The starting design is a 68-residue helical minibinder that lays its first and third helices against a TlpA family protein disulfide reductase from Geomonas. All structures and outcomes here are computed predictions, untested by experiment.

Target sequence: MKSLKKTWRQLFALLVLCSAFAGGCVESSAPVSGKVAPAISGNDVSGEFFSLGQQKGKLVVLYFWSRKCCGDSLRLLDALAQKYGYRGLSVVGIEAGSATNDVLSFVKDAGIRFVILSDEHGMLSRMYQVAGFPTIFLIGQDGDVQRKISGEVRSDQLEKLVVQLLPR

Starting design: QDEFAYYSRKYQLFNKYVEQPRPENKRKARELIRELESRPDSPAARYFKRAFREHARHAFGDSFLDLR

Backbone model:
Amino acid sequence: MKSLKKTWRQLFALLVLCSAFAGGCVESSAPVSGKVAPAISGNDVSGEFFSLGQQKGKLVVLYFWSRKCCGDSLRLLDALAQKYGYRGLSVVGIEAGSATNDVLSFVKDAGIRFVILSDEHGMLSRMYQVAGFPTIFLIGQDGDVQRKISGEVRSDQLEKLVVQLLPR
Amino acid sequence: QDEFAYYSRKYQLFNKYVEQPRPENKRKARELIRELESRPDSPAARYFKRAFREHARHAFGDSFLDLR
């Protein structure tokens, strides 16, 4: 009996660790060095050209995600993009690990309208040093990283950060 | 050994040239494409070469990809 209970607690602890690792802790808003965000360019999953450099003048929410864990937030991000687009918010999603057509089908089925790129082999994720999903970068109007948020973030917390960084 | 680091640096450099379009930077961008096209295939090479071609086509038109 003690051995079974000990094993069950170890299995539960491993499941909690896996969940914590997959969900991660929200990294607090540490002071950002003002580093220029690494360049992103190429066609999105719809075949339209995208460049992060062309987003200068806008606040960019750059969302690194995977279909396997964290596609559920896409609709909340789509609502954010619609709500603040007129104030200069741009939302860009980077899906890691899936081929372009699979990502296109997924985001069309979810009704997502903001730009989505496929990072099938993790090259963009590696360039941004993304260790887990989801990860959000808030990129200021000058192209410098303002915030990095690792793990899940509440939609109201993200909206507050966006409003703070948007021009009046 | 680290093809990712090589391509990532060249990709950032290419984006810098395209953001400031002048004859010198257009020439440097073309030379960079020639360098990258001459390299063997790999997953990193295929990703970055495709991104370069897509960006070059957008910034300079289809004739930019004529490497002759």

Target residues are always labelled as such; all others belong to the binder. F4, Y11, A44, Y47 and F48 gather around a nonpolar patch formed by target M123 and M127. Alongside it, Q12 hydrogen-bonds to the backbone of target A39, E54 to that of target N43, and Y11, N15 and H55 to target S41. H55 and H58 rest against target F49. Each round modifies the parent sequence, meaning the best design so far.

After S8Y+H55Q in round 1, the predicted affinity is much lower. Y8 in helix 1 presses on target M127, which serine only grazed, and Q55 keeps the histidine's contacts. E54 gains a hydrogen bond to target N43, but Y11 leaves target I40, and Q12 loses both target P38 and its backbone hydrogen bond. The bulky tyrosine may displace helix 1, although H55Q could also contribute. The parent sequence stays.

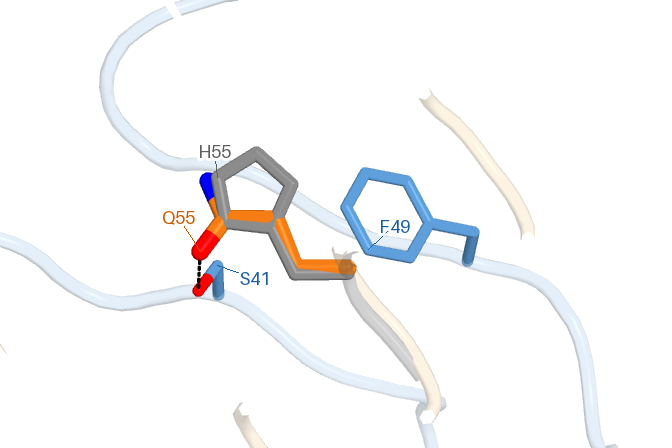
H55Q beside target S41 and F49, with the old side chain gray, the new one orange and target residues blue. In every panel, a dashed line is a polar contact in that particular model; some don't hold up in repeat predictions, and the text doesn't count them.

In round 2, the Y6E+E19D+E54Q variant shows reduced predicted binding and is set aside. Position 6 has no lasting contact either way, and Q54 preserves the glutamate's hold on target G42 and N43. The shorter D19 gives up a salt bridge to target K56, while A44 slips off target M123. These losses may matter, as may an indirect effect of Y6E.

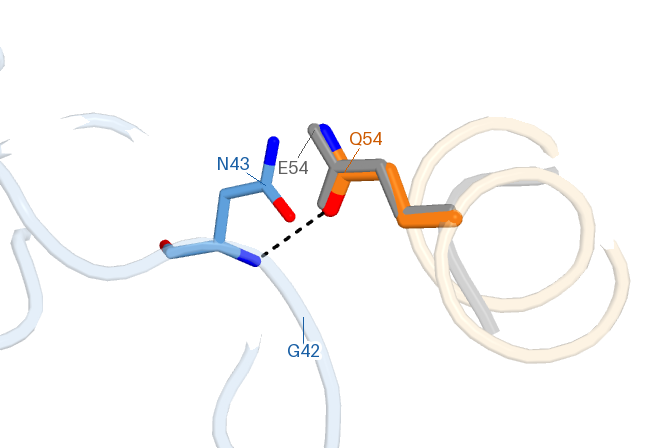
E54Q with target G42 and N43.

Round 3 evaluates D2H+F4H+Q12N, and the result is modelled as a far looser binder than the parent sequence, which is retained. The variant cannot be placed reliably, so its contacts are unknown. F4 had covered target M123, R126 and M127, a surface that probably suits the more polar histidine less well. Asparagine at position 12 may also be too short to reach the backbone of target A39.

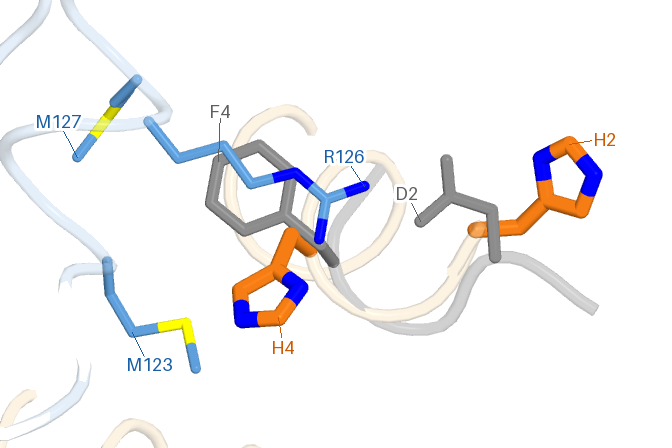
F4H and D2H overlaid on the parent pose, with target M123, R126 and M127.

For Y47E+F48I+H58K in round 4, the prediction is a steep decline, and the substitutions are dropped. No dependable pose emerges. Helix 3 loses three rings at once: Y47 against target M123 and L124, F48 against both target methionines, and H58, which touched target F49 and hydrogen-bonded to target Q54. Charged or smaller replacements plausibly cover these nonpolar surfaces poorly.

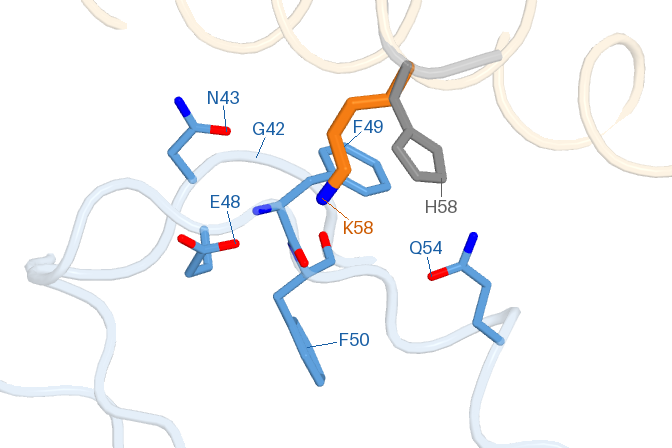
H58K overlaid on the parent pose, near target F49 and Q54.

After E19D+Y47S+E54Q in round 5, the computed affinity is higher, and this variant becomes the parent sequence. S47 still meets target M123 but no longer target L124, and Y11 now reaches target M123 as A44 leaves it. D19 again forfeits the salt bridge, and Q54 again keeps the backbone bond. Since round 2 shares these two substitutions, the difference lies in adding Y47S, keeping Y6, or both. A small residue at 47 may let the helices settle differently around the methionine.

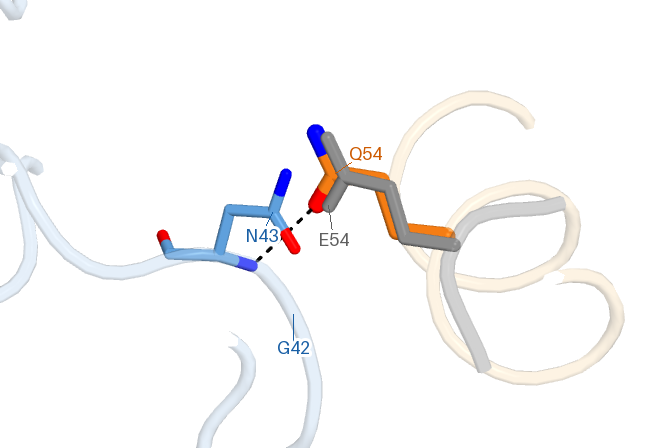
E54Q next to target G42 and N43.

The F4Y+Q12Y variant of round 6 shows greatly reduced predicted binding and is not kept. Its position on the target is uncertain. F4Y adds a hydroxyl at the methionine patch, while Q12Y puts a large ring where a slender amide lay against target P38 and A39 and bonded to the backbone. Either could disturb the seating of helix 1.

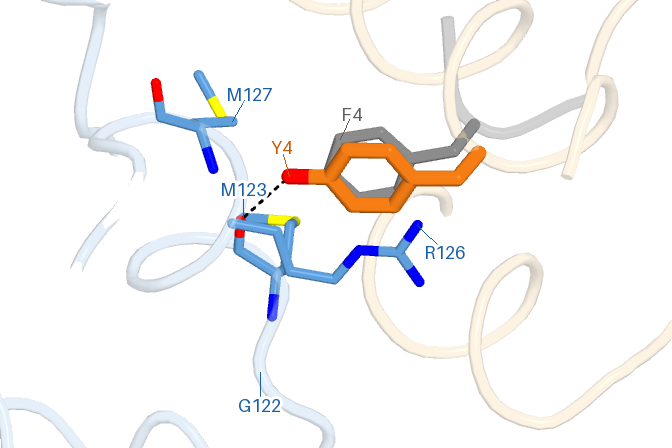
F4Y with target G122, M123, R126 and M127.

Round 7 tests E3H+A44I, giving a binder predicted to be tighter than the parent sequence, and both substitutions are carried forward. I44 reaches target M123, which the alanine had ceased to touch. Position 3 stays off the interface, but neighboring D2 gains a salt bridge to target R126, and P43 settles against target H121. Extra nonpolar contact from isoleucine is an appealing explanation, though it is not tested alone.

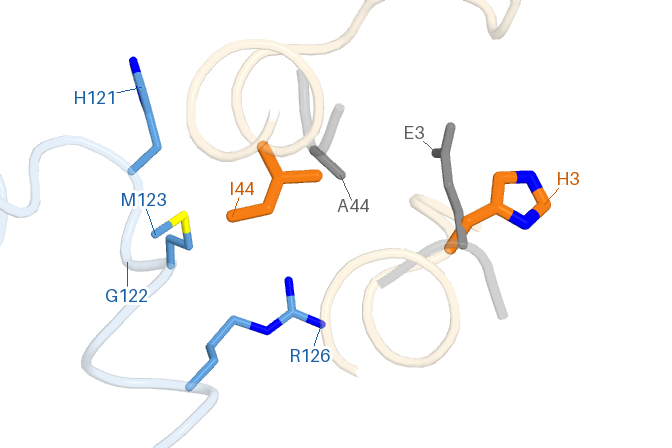
A44I and E3H with target H121, G122, M123 and R126.

For D19N+F48M+A51G in round 8, computed affinity falls far below that of the parent sequence, which stands. There is no trustworthy pose to inspect. D19 had no stable contact, so suspicion falls on helix 3. Methionine replaces a rigid ring on target M123 with a flexible chain, and glycine, where alanine skimmed target S41 and M123, tends to destabilize a helix.

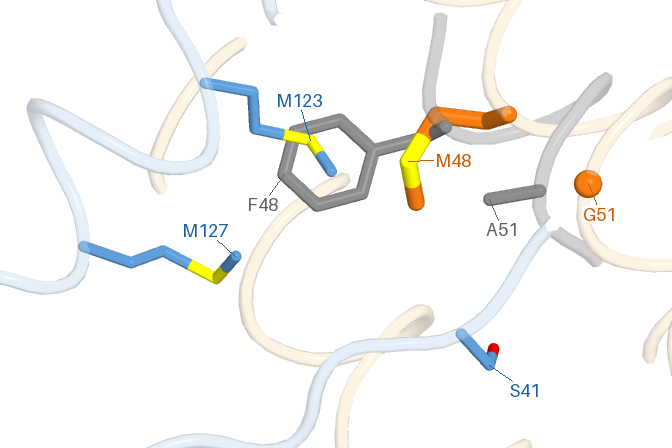
F48M and A51G with target S41, M123 and M127.

After D2I+A51V in round 9, the expected affinity is much lower, and the pair is discarded. V51 makes fuller contact with target M123 than alanine did, and Y11 gains target I40, but I2 cannot form the salt bridge to target R126. The lost charge pair may outweigh the added packing, or the branched valine may sit poorly in its helix.

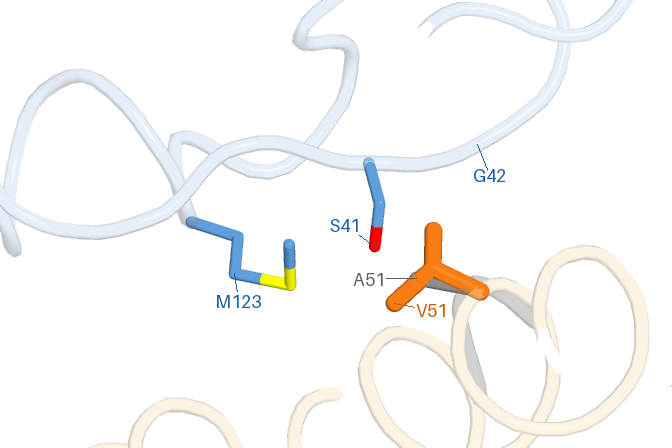
A51V with target S41, G42 and M123.

In round 10, the Q12I+D19S+Q54N variant shows sharply reduced modelled binding, leaving the parent sequence in place. I12 abandons target P38 and A39, and F4 comes off target M123. N54 still touches target N43 but loses the backbone bond and target G42, while position 19 remains unengaged. The glutamines seem to supply both a polar tip and the length to deliver it: isoleucine lacks the first, asparagine the second.

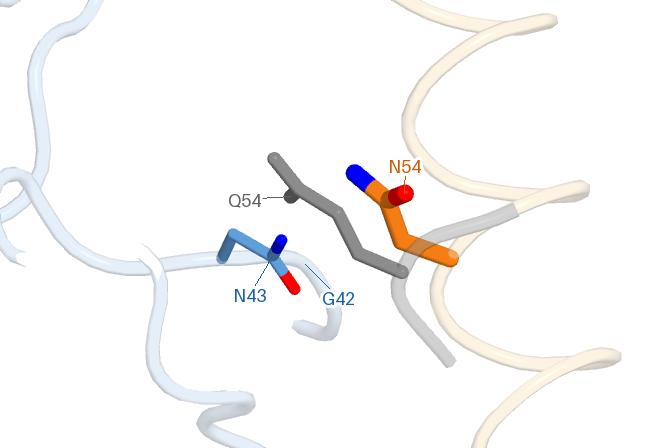
Q54N with target G42 and N43.

Round 11 examines F4V+Y11E+I44S, and the outcome is a far looser predicted binder, which is passed over. No reliable arrangement is found. All three original side chains lay on target M123, and Y11 also hydrogen-bonded to target S41. Smaller or more polar replacements probably strip away much of the cover on the methionine patch.

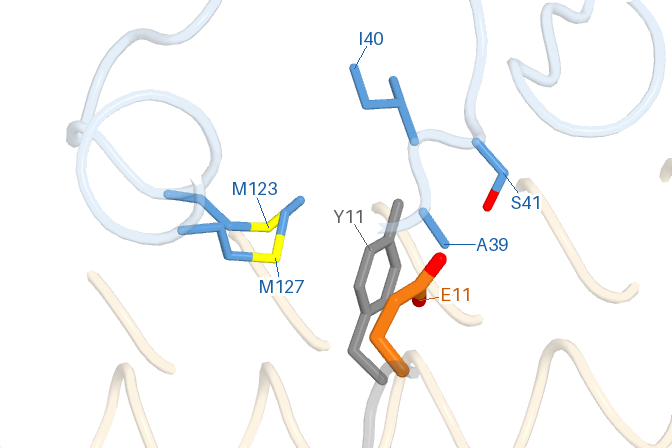
Y11E overlaid on the parent pose, near target S41, M123 and M127.

For P43L+H55R in round 12, the prediction is a decline in affinity, so neither substitution is adopted. L43 touches target H121 as proline did. R55 stays against target S41 and F49 but lacks the histidine's hydrogen bond to the serine. That loss is a plausible cause, since arginine carries its polar groups farther out.

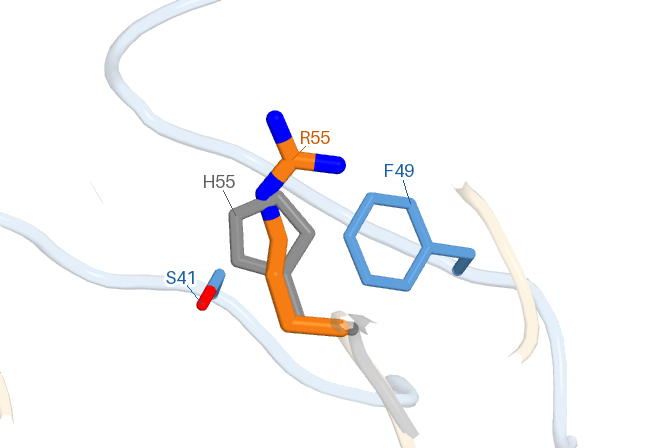
H55R with target S41 and F49.

After I33F+L36I+S38A in round 13, the predicted affinity is higher, and all three enter the parent sequence. They lie in helix 2 and make no persistent contact with the target before or after, so contacts do not explain the gain. Better internal support for the binding helices is one possibility.

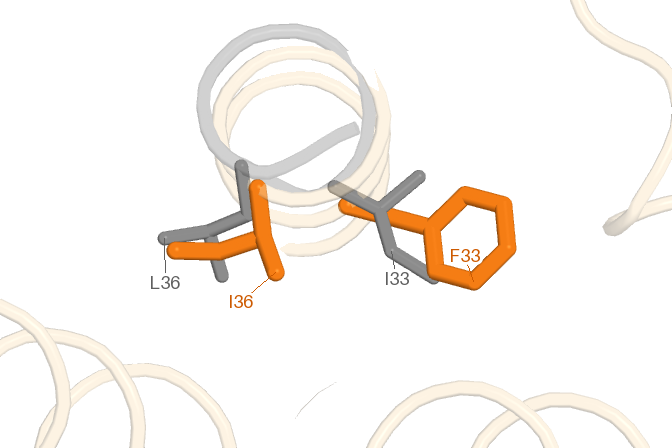
I33F and L36I, with the old binder overlaid on the new pose and no target residue near enough to draw.

The R30H+S63A variant of round 14 shows essentially unchanged predicted binding, and the parent sequence is kept. Position 30 in helix 2 and position 63 in a loop engage the target in neither version, consistent with the neutral result.

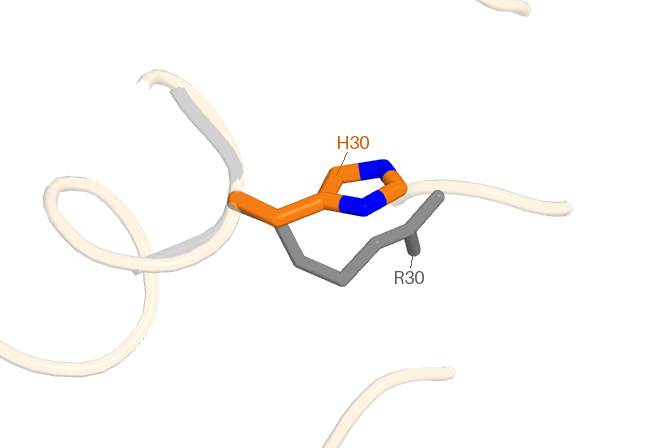
R30H, with no target residue close enough to show.

Round 15 evaluates D19A+S47W+A51P, yielding a binder computed to be far looser than the parent sequence, which remains. The bound geometry is unresolved. D19 only brushed target G53, whereas S47 and A51 both sat against target M123. Tryptophan may crowd that spot, although tyrosine was accommodated there at the start, and a proline in mid-helix is likely to distort helix 3.

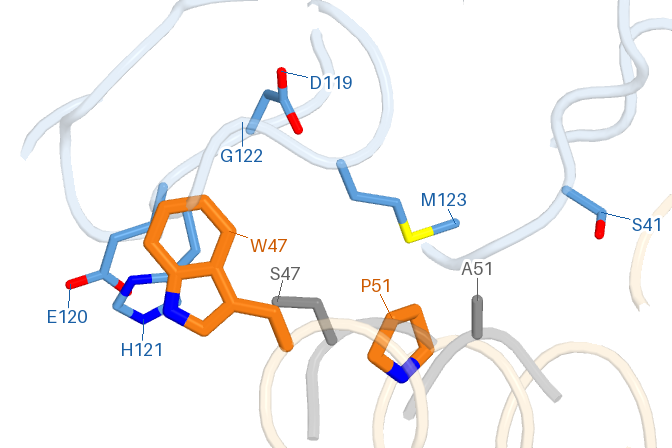
A51P and S47W overlaid on the parent pose, near target S41, H121 and M123.

For F4V+P43G+Q54Y in round 16, predicted affinity drops steeply, and the variant is rejected. It has no convincing placement on the target. Valine offers less surface than F4 to the methionine patch, glycine removes the ring that met target H121, and tyrosine replaces the amide bonded to target N43. Their shares in the loss cannot be separated.

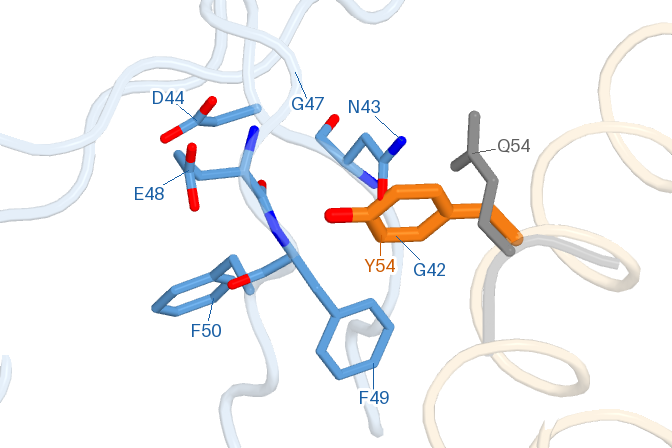
Q54Y overlaid on the parent pose, near target G42, N43 and F49.

The best design overall comes from round 13 and carries E3H+E19D+I33F+L36I+S38A+A44I+Y47S+E54Q. Its interface is modelled with confidence, and it is predicted to bind far better than the starting design.

Final sequence: QDHFAYYSRKYQLFNKYVDQPRPENKRKARELFREIEARPDSPIARSFKRAFRQHARHAFGDSFLDLR

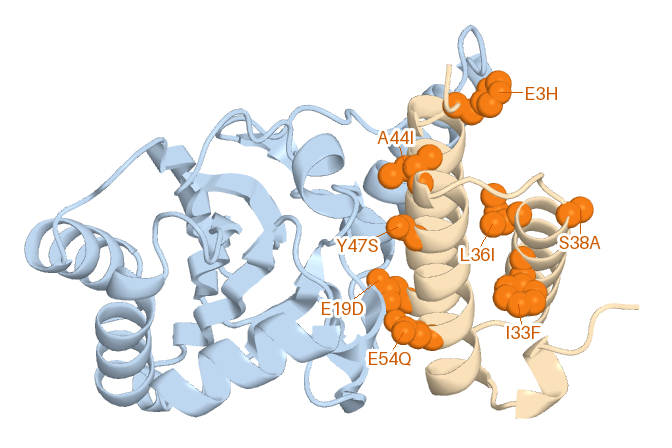
The whole final complex, with the target pale blue, the binder pale orange and side chains that differ from the start as orange spheres.

The predictions favor a binder that covers target M123 and M127 with aromatic side chains at F4, Y11 and F48, supported by a nonpolar I44 and small residues at 47 and 51. They also favor polar groups with suitable reach: glutamines at 12 and 54 for the backbone of target A39 and N43 (glutamate makes the same bond at 54), and Y11, N15 and H55 for target S41. At the edges, an acidic D2 pairs with target R126, P43 meets target H121, and the rings of H55 and H58 lie on target F49. The salt bridge from position 19 appears dispensable.

Because substitutions come in groups, each of these preferences is an inference. Taken together, the predictions argue against replacing the aromatic residues at 4, 11 and 48, giving up the hydrogen bonds at 12, 54 or 55, removing the charge at 2, adding bulk at 8, or putting glycine, valine or proline at 51.